Q: The target is the bacteriocin transporter from Bacillales, possibly one domain of it.
Target sequence: MKNKIFGAILYLSLALGLSTAAYASTEYAEGGTWSHGVGSKYVWSYYYHGHKGHGATAIGKYRSFSGYTRAGVKAKASATKNNWWVNRAYYNIY
Starting nanobody: QVQLVESGGGLVQAEGSLRLSCLVSGDLFSIAVLGWYRQAPGKQREFVARINSEGITDYADSVRGRFTISKDNSKKTLYLQMGSLQPEDTAVYYCRLYALRDYWGQGTQVTVSS

Computed backbone of the complex, before any changes:
């Protein structure tokens, strides 16, 4: 389950002739679908849960919060990448 | 998945030179901050040097002028050129990658004899 989707976004970026290389992952997490990654300019976190209120957070040069997001709606957060520190992506369930 | 494998450690005499390498698997190399840390016996792990995705470098004061960090994006390899080595540089040297998480190598031993 861990090694599943992580190359897909990188492939798509290369196929479109975009600048390099992102790490991206999509995984099932706590009953929802969590997509997150970091590229040349942004860190991002997207989380969808069909049954519970939820949220997403991205931390780069600043913190970005989706806020409370209803079941059935994708929560989205992104921030400018920090070039000197760890960037972080999170999701949460209410 | 990201793996970091250090190599190039060994025994060297004082005032000598050594070059460490860290081979990085995975997709994060070109966008991450990469660094070297070291840990001497009985001490806490300490920062040595780092290089960001734009190629800008930063060094601990104790190694500035003697050590040079560099990287080769095509080989996904981080380097530490260590010169003017002293016994106080004896430690296990660790490669670190900063991206969404911290990733660490297993370390390579550097021993500087007087």
């Amino acid at each position: 389950m861990k090694n599943k989707i992580f190359g897909a976004i990188l492939y798509l970026s290369l196929a479109l002739g975009l600048s390099t290389a992102a790490y991206a992952s999509t995984e099932y997490a706590e009953g929802g679908t969590w997509s997150h990654g970091v590229g040349s300019k942004y860190v991002w976190s997207y989380y969808y849960h069909g049954h519970k209120g939820h949220g997403a957070t991205a931390i780069g040069k600043y913190r970005s919060f989706s806020g409370y997001t209803r079941a059935g709606v994708k929560a989205k957060a992104s921030a400018t990448k920090n070039n000197w520190w760890v960037n972080r992506a999170y999701y949460n369930i209410y | 998945q990201v793996q970091l494998v250090e190599s190039g450690g060994g025994l060297v005499q004082a005032e000598g030179s050594l070059r460490l390498s860290c081979l990085v698997s995975g997709d994060l190399f070109s966008i991450a901050v990469l660094g070297w840390y070291r840990q001497a016996p009985g001490k806490q792990r300490e920062f040595v040097a780092r290089i960001n995705s734009e190629g800008i470098t930063d060094y601990a004061d104790s190694v500035r002028g003697r050590f040079t960090i560099s990287k080769d994006n095509s080989k996904k390899t981080l380097y530490l050129q260590m010169g003017s080595l002293q016994p106080e540089d004896t430690a296990v040297y660790y490669c670190r990658l900063y991206a969404l998480r911290d990733y660490w190598g297993q370390g390579t031993q550097v021993t500087v004899s007087s």
Every structure and every outcome discussed here is computed, not measured. Residues are numbered sequentially along each chain. With the starting nanobody as the reference, what happens to a mutant with two CDR2 replacements, serine 53 to arginine and glutamate 54 to tyrosine?

A: The double mutant scores below the reference, which stays as it was. The change is substantial on paper: a small polar side chain becomes long and positively charged, and an acidic one becomes a large aromatic. But the model settles on no reliable placement for the binder either before or after, so there are no trustworthy contacts to explain the drop. Nor can the two replacements be told apart.

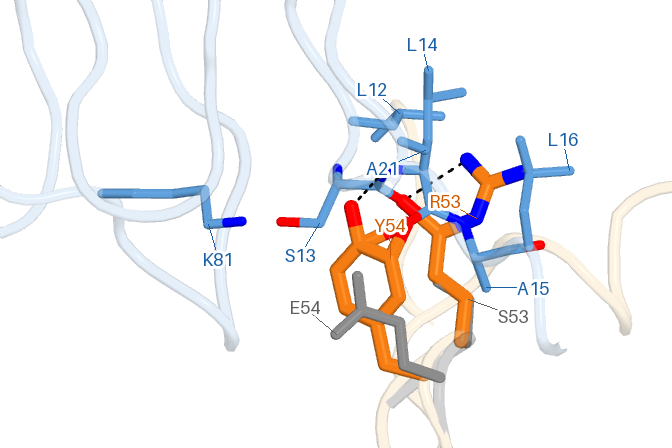
Close-up of serine 53 to arginine and glutamate 54 to tyrosine, with the old binder laid onto the new pose, near target residues Leu12, Ala21 and Lys81; old side chains are gray, new ones orange and the target's residues blue. These views use one predicted model apiece and draw its polar contacts as dashes; the text goes by what most predictions agree on, which may be fewer bonds.

Q: Next is a CDR3 replacement in the same reference, aspartate 102 to glutamate. Does the extra length matter?

A: Not measurably: the mutant scores level with the reference, and the starting nanobody is kept. Glutamate carries the same negative charge on a side chain one carbon longer, so this is a mild change. The binder's placement remains uncertain in both versions, and the result says little about what residue 102 does at the interface.

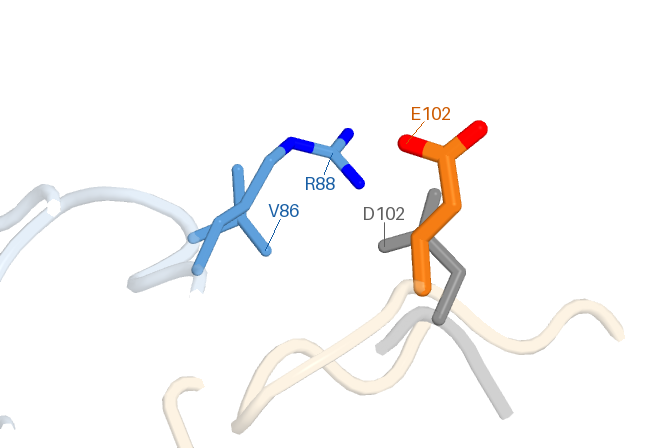
Close-up of aspartate 102 to glutamate, with target residues Val86 and Arg88.

Q: And in CDR1, serine 30 to arginine?

A: By the score this mutant is neither superior nor inferior, so the reference does not change. The replacement swaps a small polar side chain for a long, positively charged one. With no dependable pose on either side of the comparison, it can't be said whether the arginine would reach the target at all.

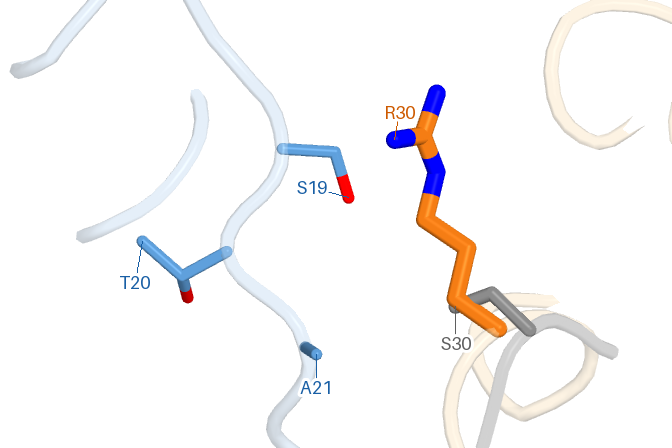
Close-up of serine 30 to arginine, with target residues Ser19, Thr20 and Ala21.

Q: Now CDR2 again, with asparagine 52 to leucine. Here a polar side chain becomes a greasy one of similar size.

A: That mutant is predicted to impair binding, and the starting nanobody remains the reference. Leucine gives up asparagine's ability to form hydrogen bonds, but whether that is the cause is open, because neither version has a pose firm enough to read contacts from.

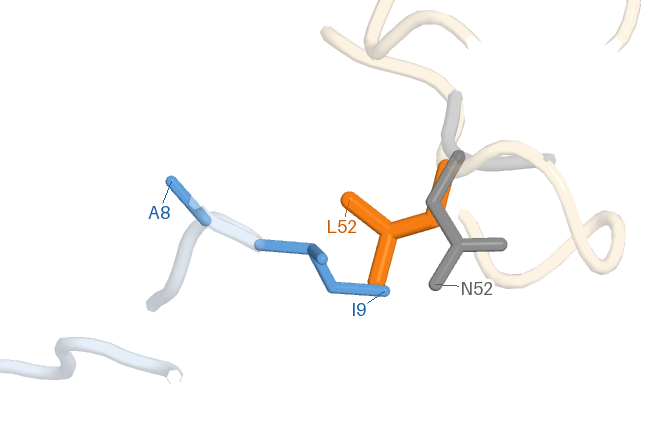
Close-up of asparagine 52 to leucine, with the old binder laid onto the new pose, near target residues Ala8 and Ile9.

Q: What about a pair spread over two loops, leucine 28 to valine in CDR1 and isoleucine 56 to histidine in CDR2?

A: The pair scores above the starting nanobody and becomes the new reference. It also brings the first pose clear enough to interpret. In it, the binder's Val28 rests against the target's Tyr23, and the binder's His56 lies against the target's Trp84. Histidine's aromatic ring probably suits a tryptophan neighbor, though the starting pose offers no contacts for comparison. Since the two replacements arrive together, neither can be credited alone.

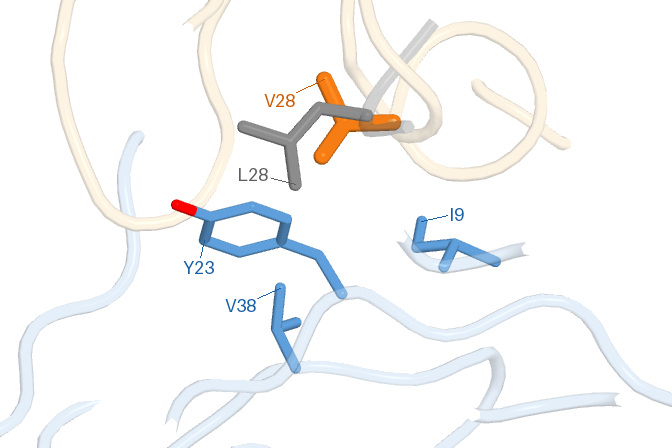
Close-up of leucine 28 to valine, with target residues Ile9, Tyr23 and Val38.

Q: With Val28 and His56 in place, consider CDR3: alanine 99 to leucine.

A: The mutant is superior by the score, and Leu99 is carried forward. In the reference, Ala99 is held to the target's Asn87 by a hydrogen bond between the two backbones, while its short side chain adds no packing. Leucine keeps that bond and also reaches the target's Tyr23 and Val38. The likely reason for the gain is simply more hydrophobic surface against hydrophobic neighbors. Elsewhere, the backbone of the binder's Ser53 picks up a hydrogen bond to the target's Asn83.

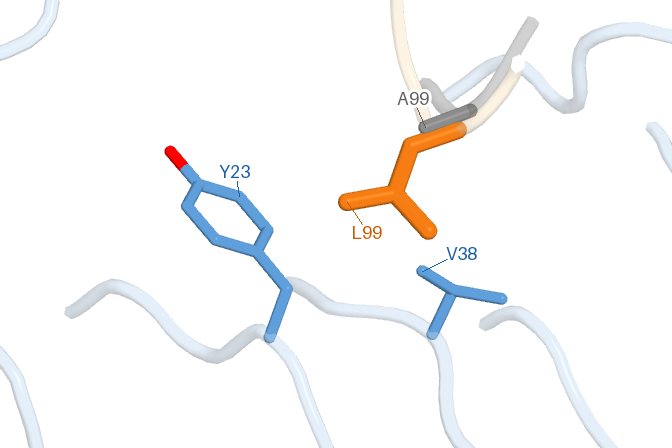
Close-up of alanine 99 to leucine, with target residues Tyr23 and Val38.

Q: Right beside it sits tyrosine 98. What does tyrosine 98 to leucine do to this reference?

A: Its score is about equal to the reference's, so Tyr98 stays for now. Tyrosine 98 packs against the target's Trp85 and Val86; the leucine keeps only Trp85. Two other contacts disappear as well: the Ser53 backbone bond to Asn83, and the packing of Leu99 on Tyr23. Those losses would suggest a drop, yet none is predicted, so the contact list does not account for the result.

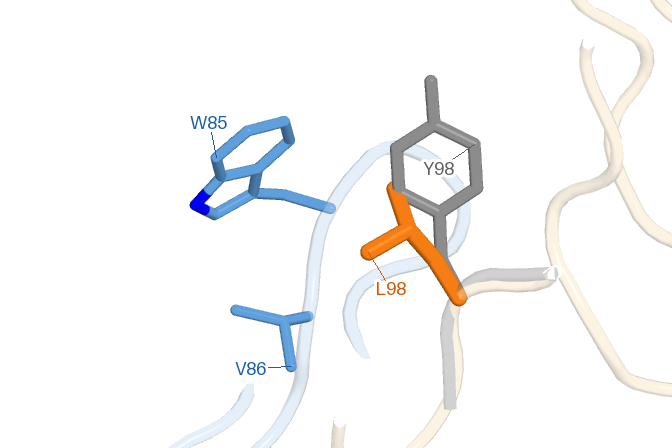
Close-up of tyrosine 98 to leucine, with the old binder laid onto the new pose, near target residues Trp85 and Val86.

Q: Back to CDR1, where aspartate 27 to threonine removes a negative charge.

A: This mutant is predicted to improve binding, and Thr27 joins the reference alongside Val28, His56 and Leu99. The contacts give little reason for it. Asp27 only grazes the target's Ala21, and Thr27 only grazes the target's Tyr11. Losing the charge at the edge of the interface may help, but that is a guess from chemistry, not something the pose shows.

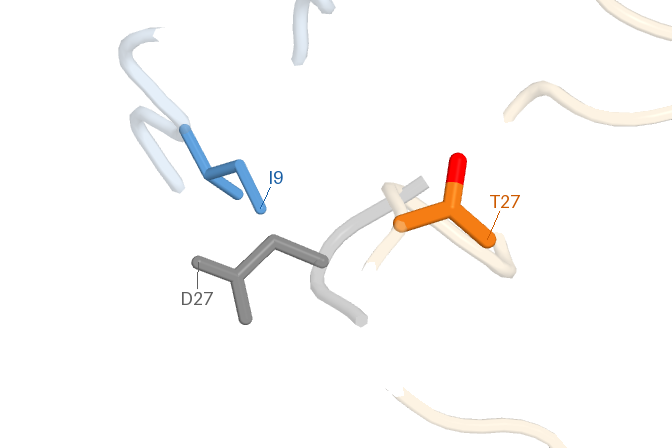
Close-up of aspartate 27 to threonine, with the old binder laid onto the new pose, near target residue Ile9.

Q: How does the new reference take arginine 50 to tryptophan, in CDR2?

A: Very badly: the mutant scores far below it, and Arg50 stays. In the reference, the Arg50 side chain lies against the target's Trp84 and hydrogen-bonds to that residue's backbone. With tryptophan there, the model no longer finds a dependable placement for the binder. A plausible reason is that a bulky, uncharged ring cannot stand in for a long, positively charged side chain.

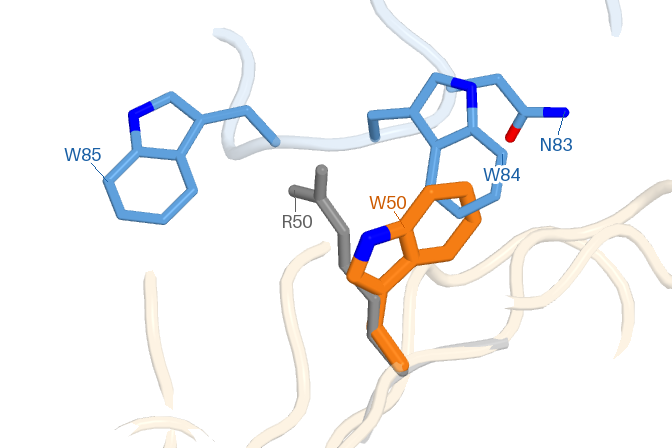
Close-up of arginine 50 to tryptophan, with the mutant laid onto the earlier design's pose, near target residues Asn83, Trp84 and Trp85.

Q: Suppose the same replacement, arginine 50 to tryptophan, comes with isoleucine 31 to glycine in CDR1.

A: This double mutant is also far inferior by the score, and the reference holds. Ile31 normally packs against the target's Ala21, Ala22, Val38 and Gly39, and its backbone hydrogen-bonds to the target's Lys81. Glycine has no side chain to fill that space. Again the pose becomes unreliable. Because tryptophan 50 alone already produces a large drop, the cost of glycine 31 can't be read from this pair.

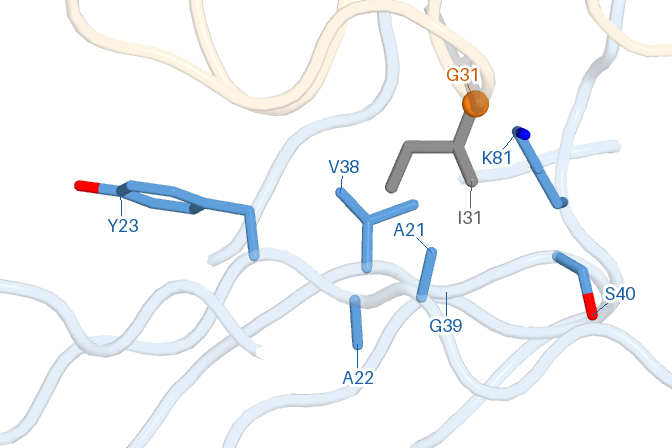
Close-up of isoleucine 31 to glycine, with the mutant laid onto the earlier design's pose, near target residues Ala21, Val38, Gly39 and Lys81.

Q: Position 31 can be changed another way: isoleucine 31 to aspartate, together with leucine 100 to tryptophan in CDR3.

A: The mutant scores far below the reference, which is unchanged. Both original residues are well buried in contacts: Ile31 as just described, and Leu100 against the target's Tyr23, Gly37, Val38, Asn87 and Arg88. Neither replacement yields a trustworthy pose. A negative charge among the target's alanines and valine, or a much larger ring in place of leucine, could each be a poor fit, but the pair does not show which matters more.

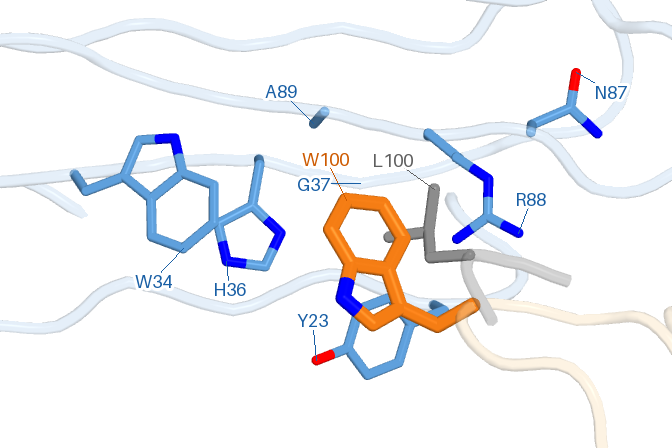
Close-up of leucine 100 to tryptophan, with target residues Tyr23, Gly37, Asn87 and Arg88.

Q: What of phenylalanine 29 to leucine in CDR1 combined with leucine 99 to glutamate in CDR3?

A: Binding is predicted to be strongly impaired, so Phe29 and Leu99 are both retained. Residue 29 has no lasting contact with the target in either version. At 99, leucine's packing on Tyr23 and Val38 and its backbone bond to Asn87 give way to mere grazing contact. Val28 also leaves Tyr23, Ile31 leaves Val38, and Ser53 loses its backbone bond to Asn83. The acidic side chain on a hydrophobic patch is the likelier culprit, though this pair alone does not prove it.

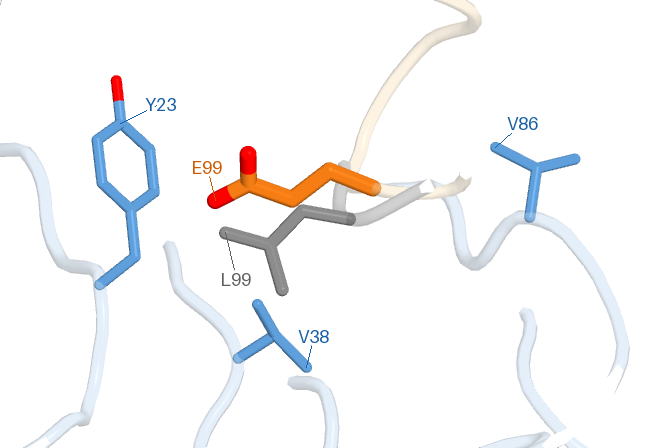
Close-up of leucine 99 to glutamate, with target residues Tyr23, Val38 and Val86.

Q: Now a gentler pair: isoleucine 31 to valine and arginine 50 to lysine.

A: It still scores below the reference, though without the collapse seen with tryptophan 50. Lys50 keeps both the packing on Trp84 and the hydrogen bond to its backbone. Val31 keeps its backbone bond to Lys81 but packs only on Ala21, giving up Ala22, Val38 and Gly39. New contacts appear from Val28 to Ala22 and from Ser53 to Lys81. The shorter side chain at 31 may explain the drop, but the two replacements are not separated, and the reference keeps Ile31 and Arg50.

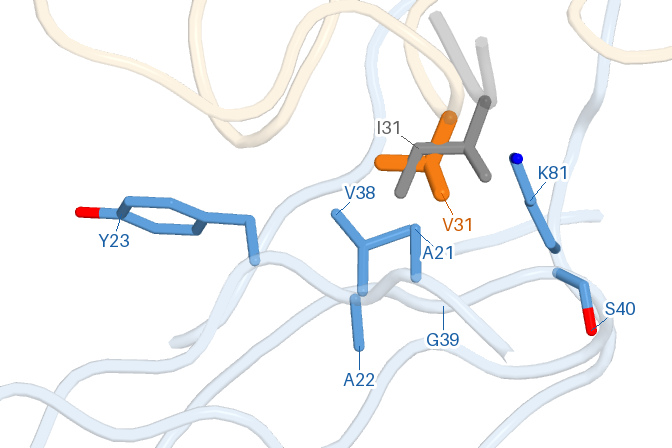
Close-up of isoleucine 31 to valine, with target residues Ala21, Ala22, Val38, Gly39 and Lys81.

Q: Take position 99 on its own: leucine 99 to aspartate.

A: That single replacement puts the mutant far below the reference, so Leu99 stays. Aspartate only brushes Tyr23, Val38, Val86 and Asn87, without leucine's packing or its backbone bond to Asn87, and Ile31 loses its hold on Val38. The inference is that a charged side chain is poorly suited to this hydrophobic spot. Here no second replacement clouds the reading.

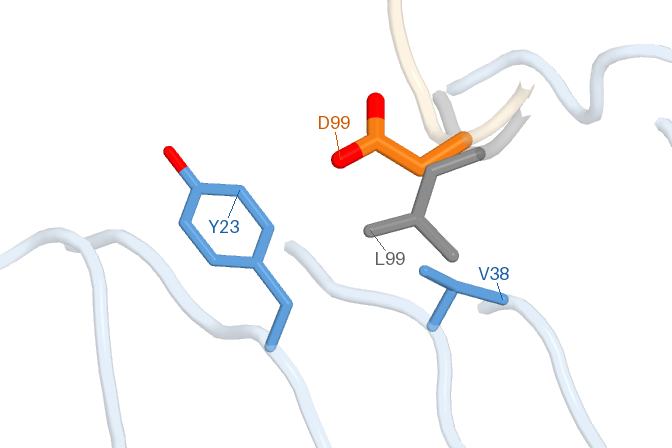
Close-up of leucine 99 to aspartate, with target residues Tyr23 and Val38.

Q: And valine 33 to leucine, in CDR1?

A: No real difference by the score, and Val33 is kept. Valine packs on the target's Asn83 and Trp84; leucine packs on Trp84 and Trp85 instead. Glu54 gains a hydrogen bond to Asn83 while the Ser53 backbone loses its own. One hydrophobic side chain replaces another, and the gains and losses seem roughly to cancel.

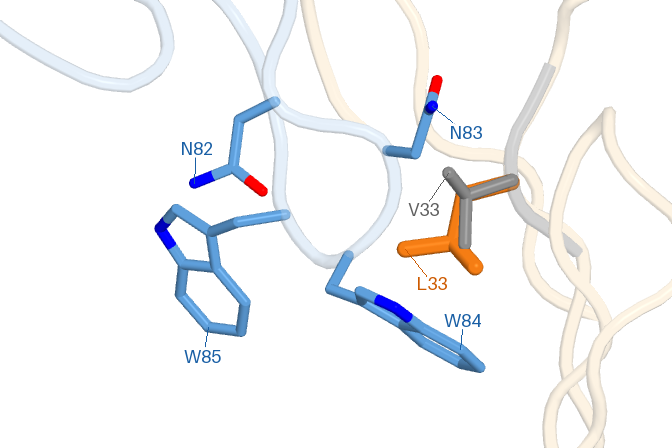
Close-up of valine 33 to leucine, with target residues Asn83, Trp84 and Trp85.

Q: Tyrosine 98 to leucine was neutral before threonine 27 arrived. What does it do in the present reference?

A: This time the mutant scores above the reference, and Leu98 is carried forward. Leucine now holds both Trp85 and Val86, as tyrosine did, and the binder's Arg96 gains packing on Trp85. The Ser53 backbone bond to Asn83 is lost. The fuller hydrophobic contact may be why leucine does well here, whereas in the earlier background it kept only Trp85. The effect evidently depends on the surroundings.

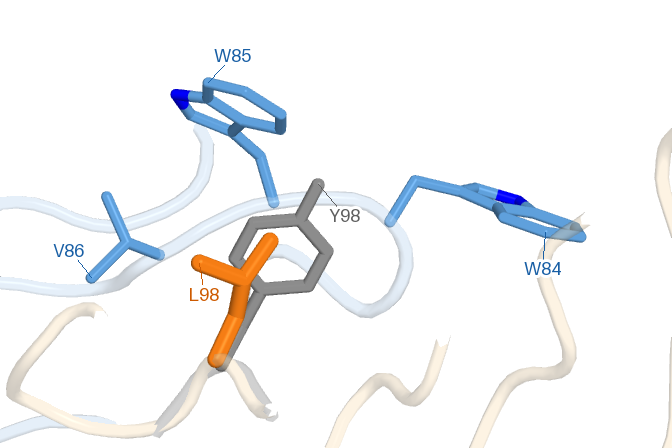
Close-up of tyrosine 98 to leucine, with target residues Trp84, Trp85 and Val86.

Q: With Leu98 included, consider aspartate 58 to phenylalanine in CDR2 plus arginine 101 to valine in CDR3.

A: The mutant is far inferior by the score, and Asp58 and Arg101 remain. The contacts don't explain such a large drop. Phe58 still packs on Trp84, as Asp58 does, and several contacts are gained: Ile31 on Ser40, Arg50 on Trp85, and the Ser53 backbone with Asn83. Val101 touches only Val86 lightly, where Arg101 also grazed Asn87 and Arg88. Both replacements remove a charge, but which one does the damage is unknown.

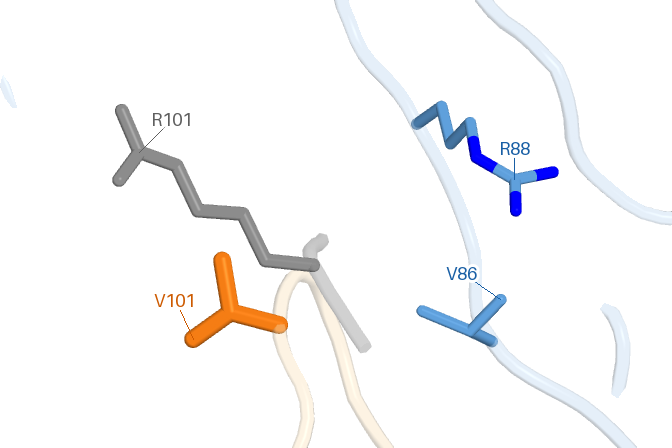
Close-up of arginine 101 to valine, with target residues Val86 and Arg88.

Q: Which design stands highest overall, and how does it differ from the start?

A: The reference going into that comparison does. It carries threonine 27, valine 28, histidine 56, leucine 98 and leucine 99, and it scores far above the starting nanobody, with a predicted interface the model is confident in.
Best design: QVQLVESGGGLVQAEGSLRLSCLVSGTVFSIAVLGWYRQAPGKQREFVARINSEGHTDYADSVRGRFTISKDNSKKTLYLQMGSLQPEDTAVYYCRLLLLRDYWGQGTQVTVSS

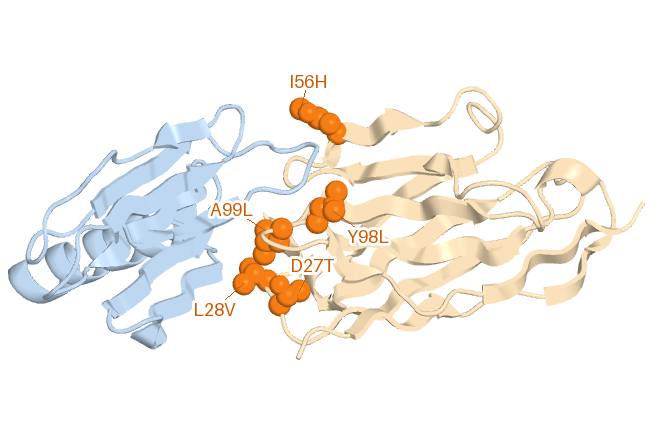
The whole complex of the best design, target pale blue and binder pale orange, with the side chains that differ from the start shown as orange spheres.

Q: What, then, does this target want from a binder?

A: The predictions favor hydrophobic side chains where CDR1 and CDR3 meet the target's Tyr23, Val38 and nearby alanines. Position 99 is the clearest case: leucine improves on alanine, aspartate alone is strongly unfavorable, and glutamate fares as badly in a pair. Leucine at 100 and isoleucine at 31 make broad contacts and are best kept, although their replacements were only tried in pairs. Valine at 28 fits beside Tyr23, but its gain is shared with histidine 56.

Around the target's Asn83, Trp84 and Trp85, a mixture works. Position 50 favors arginine, with its packing and hydrogen bond to Trp84; tryptophan there is strongly disfavored, and lysine keeps the contacts but was tried only in a weaker pair. Histidine 56 and Asp58 also lie against Trp84. Position 33 accepts valine or leucine, and position 98 favors leucine once threonine 27 is present. Asparagine 52 packs on Asn83 and Trp84 and is better left alone, since leucine scored lower there, albeit before a reliable pose existed.

What to avoid, then, is acidic side chains in the hydrophobic patch, a bulky ring at 50, and the joint loss of Asp58 and Arg101, whose penalty remains unexplained.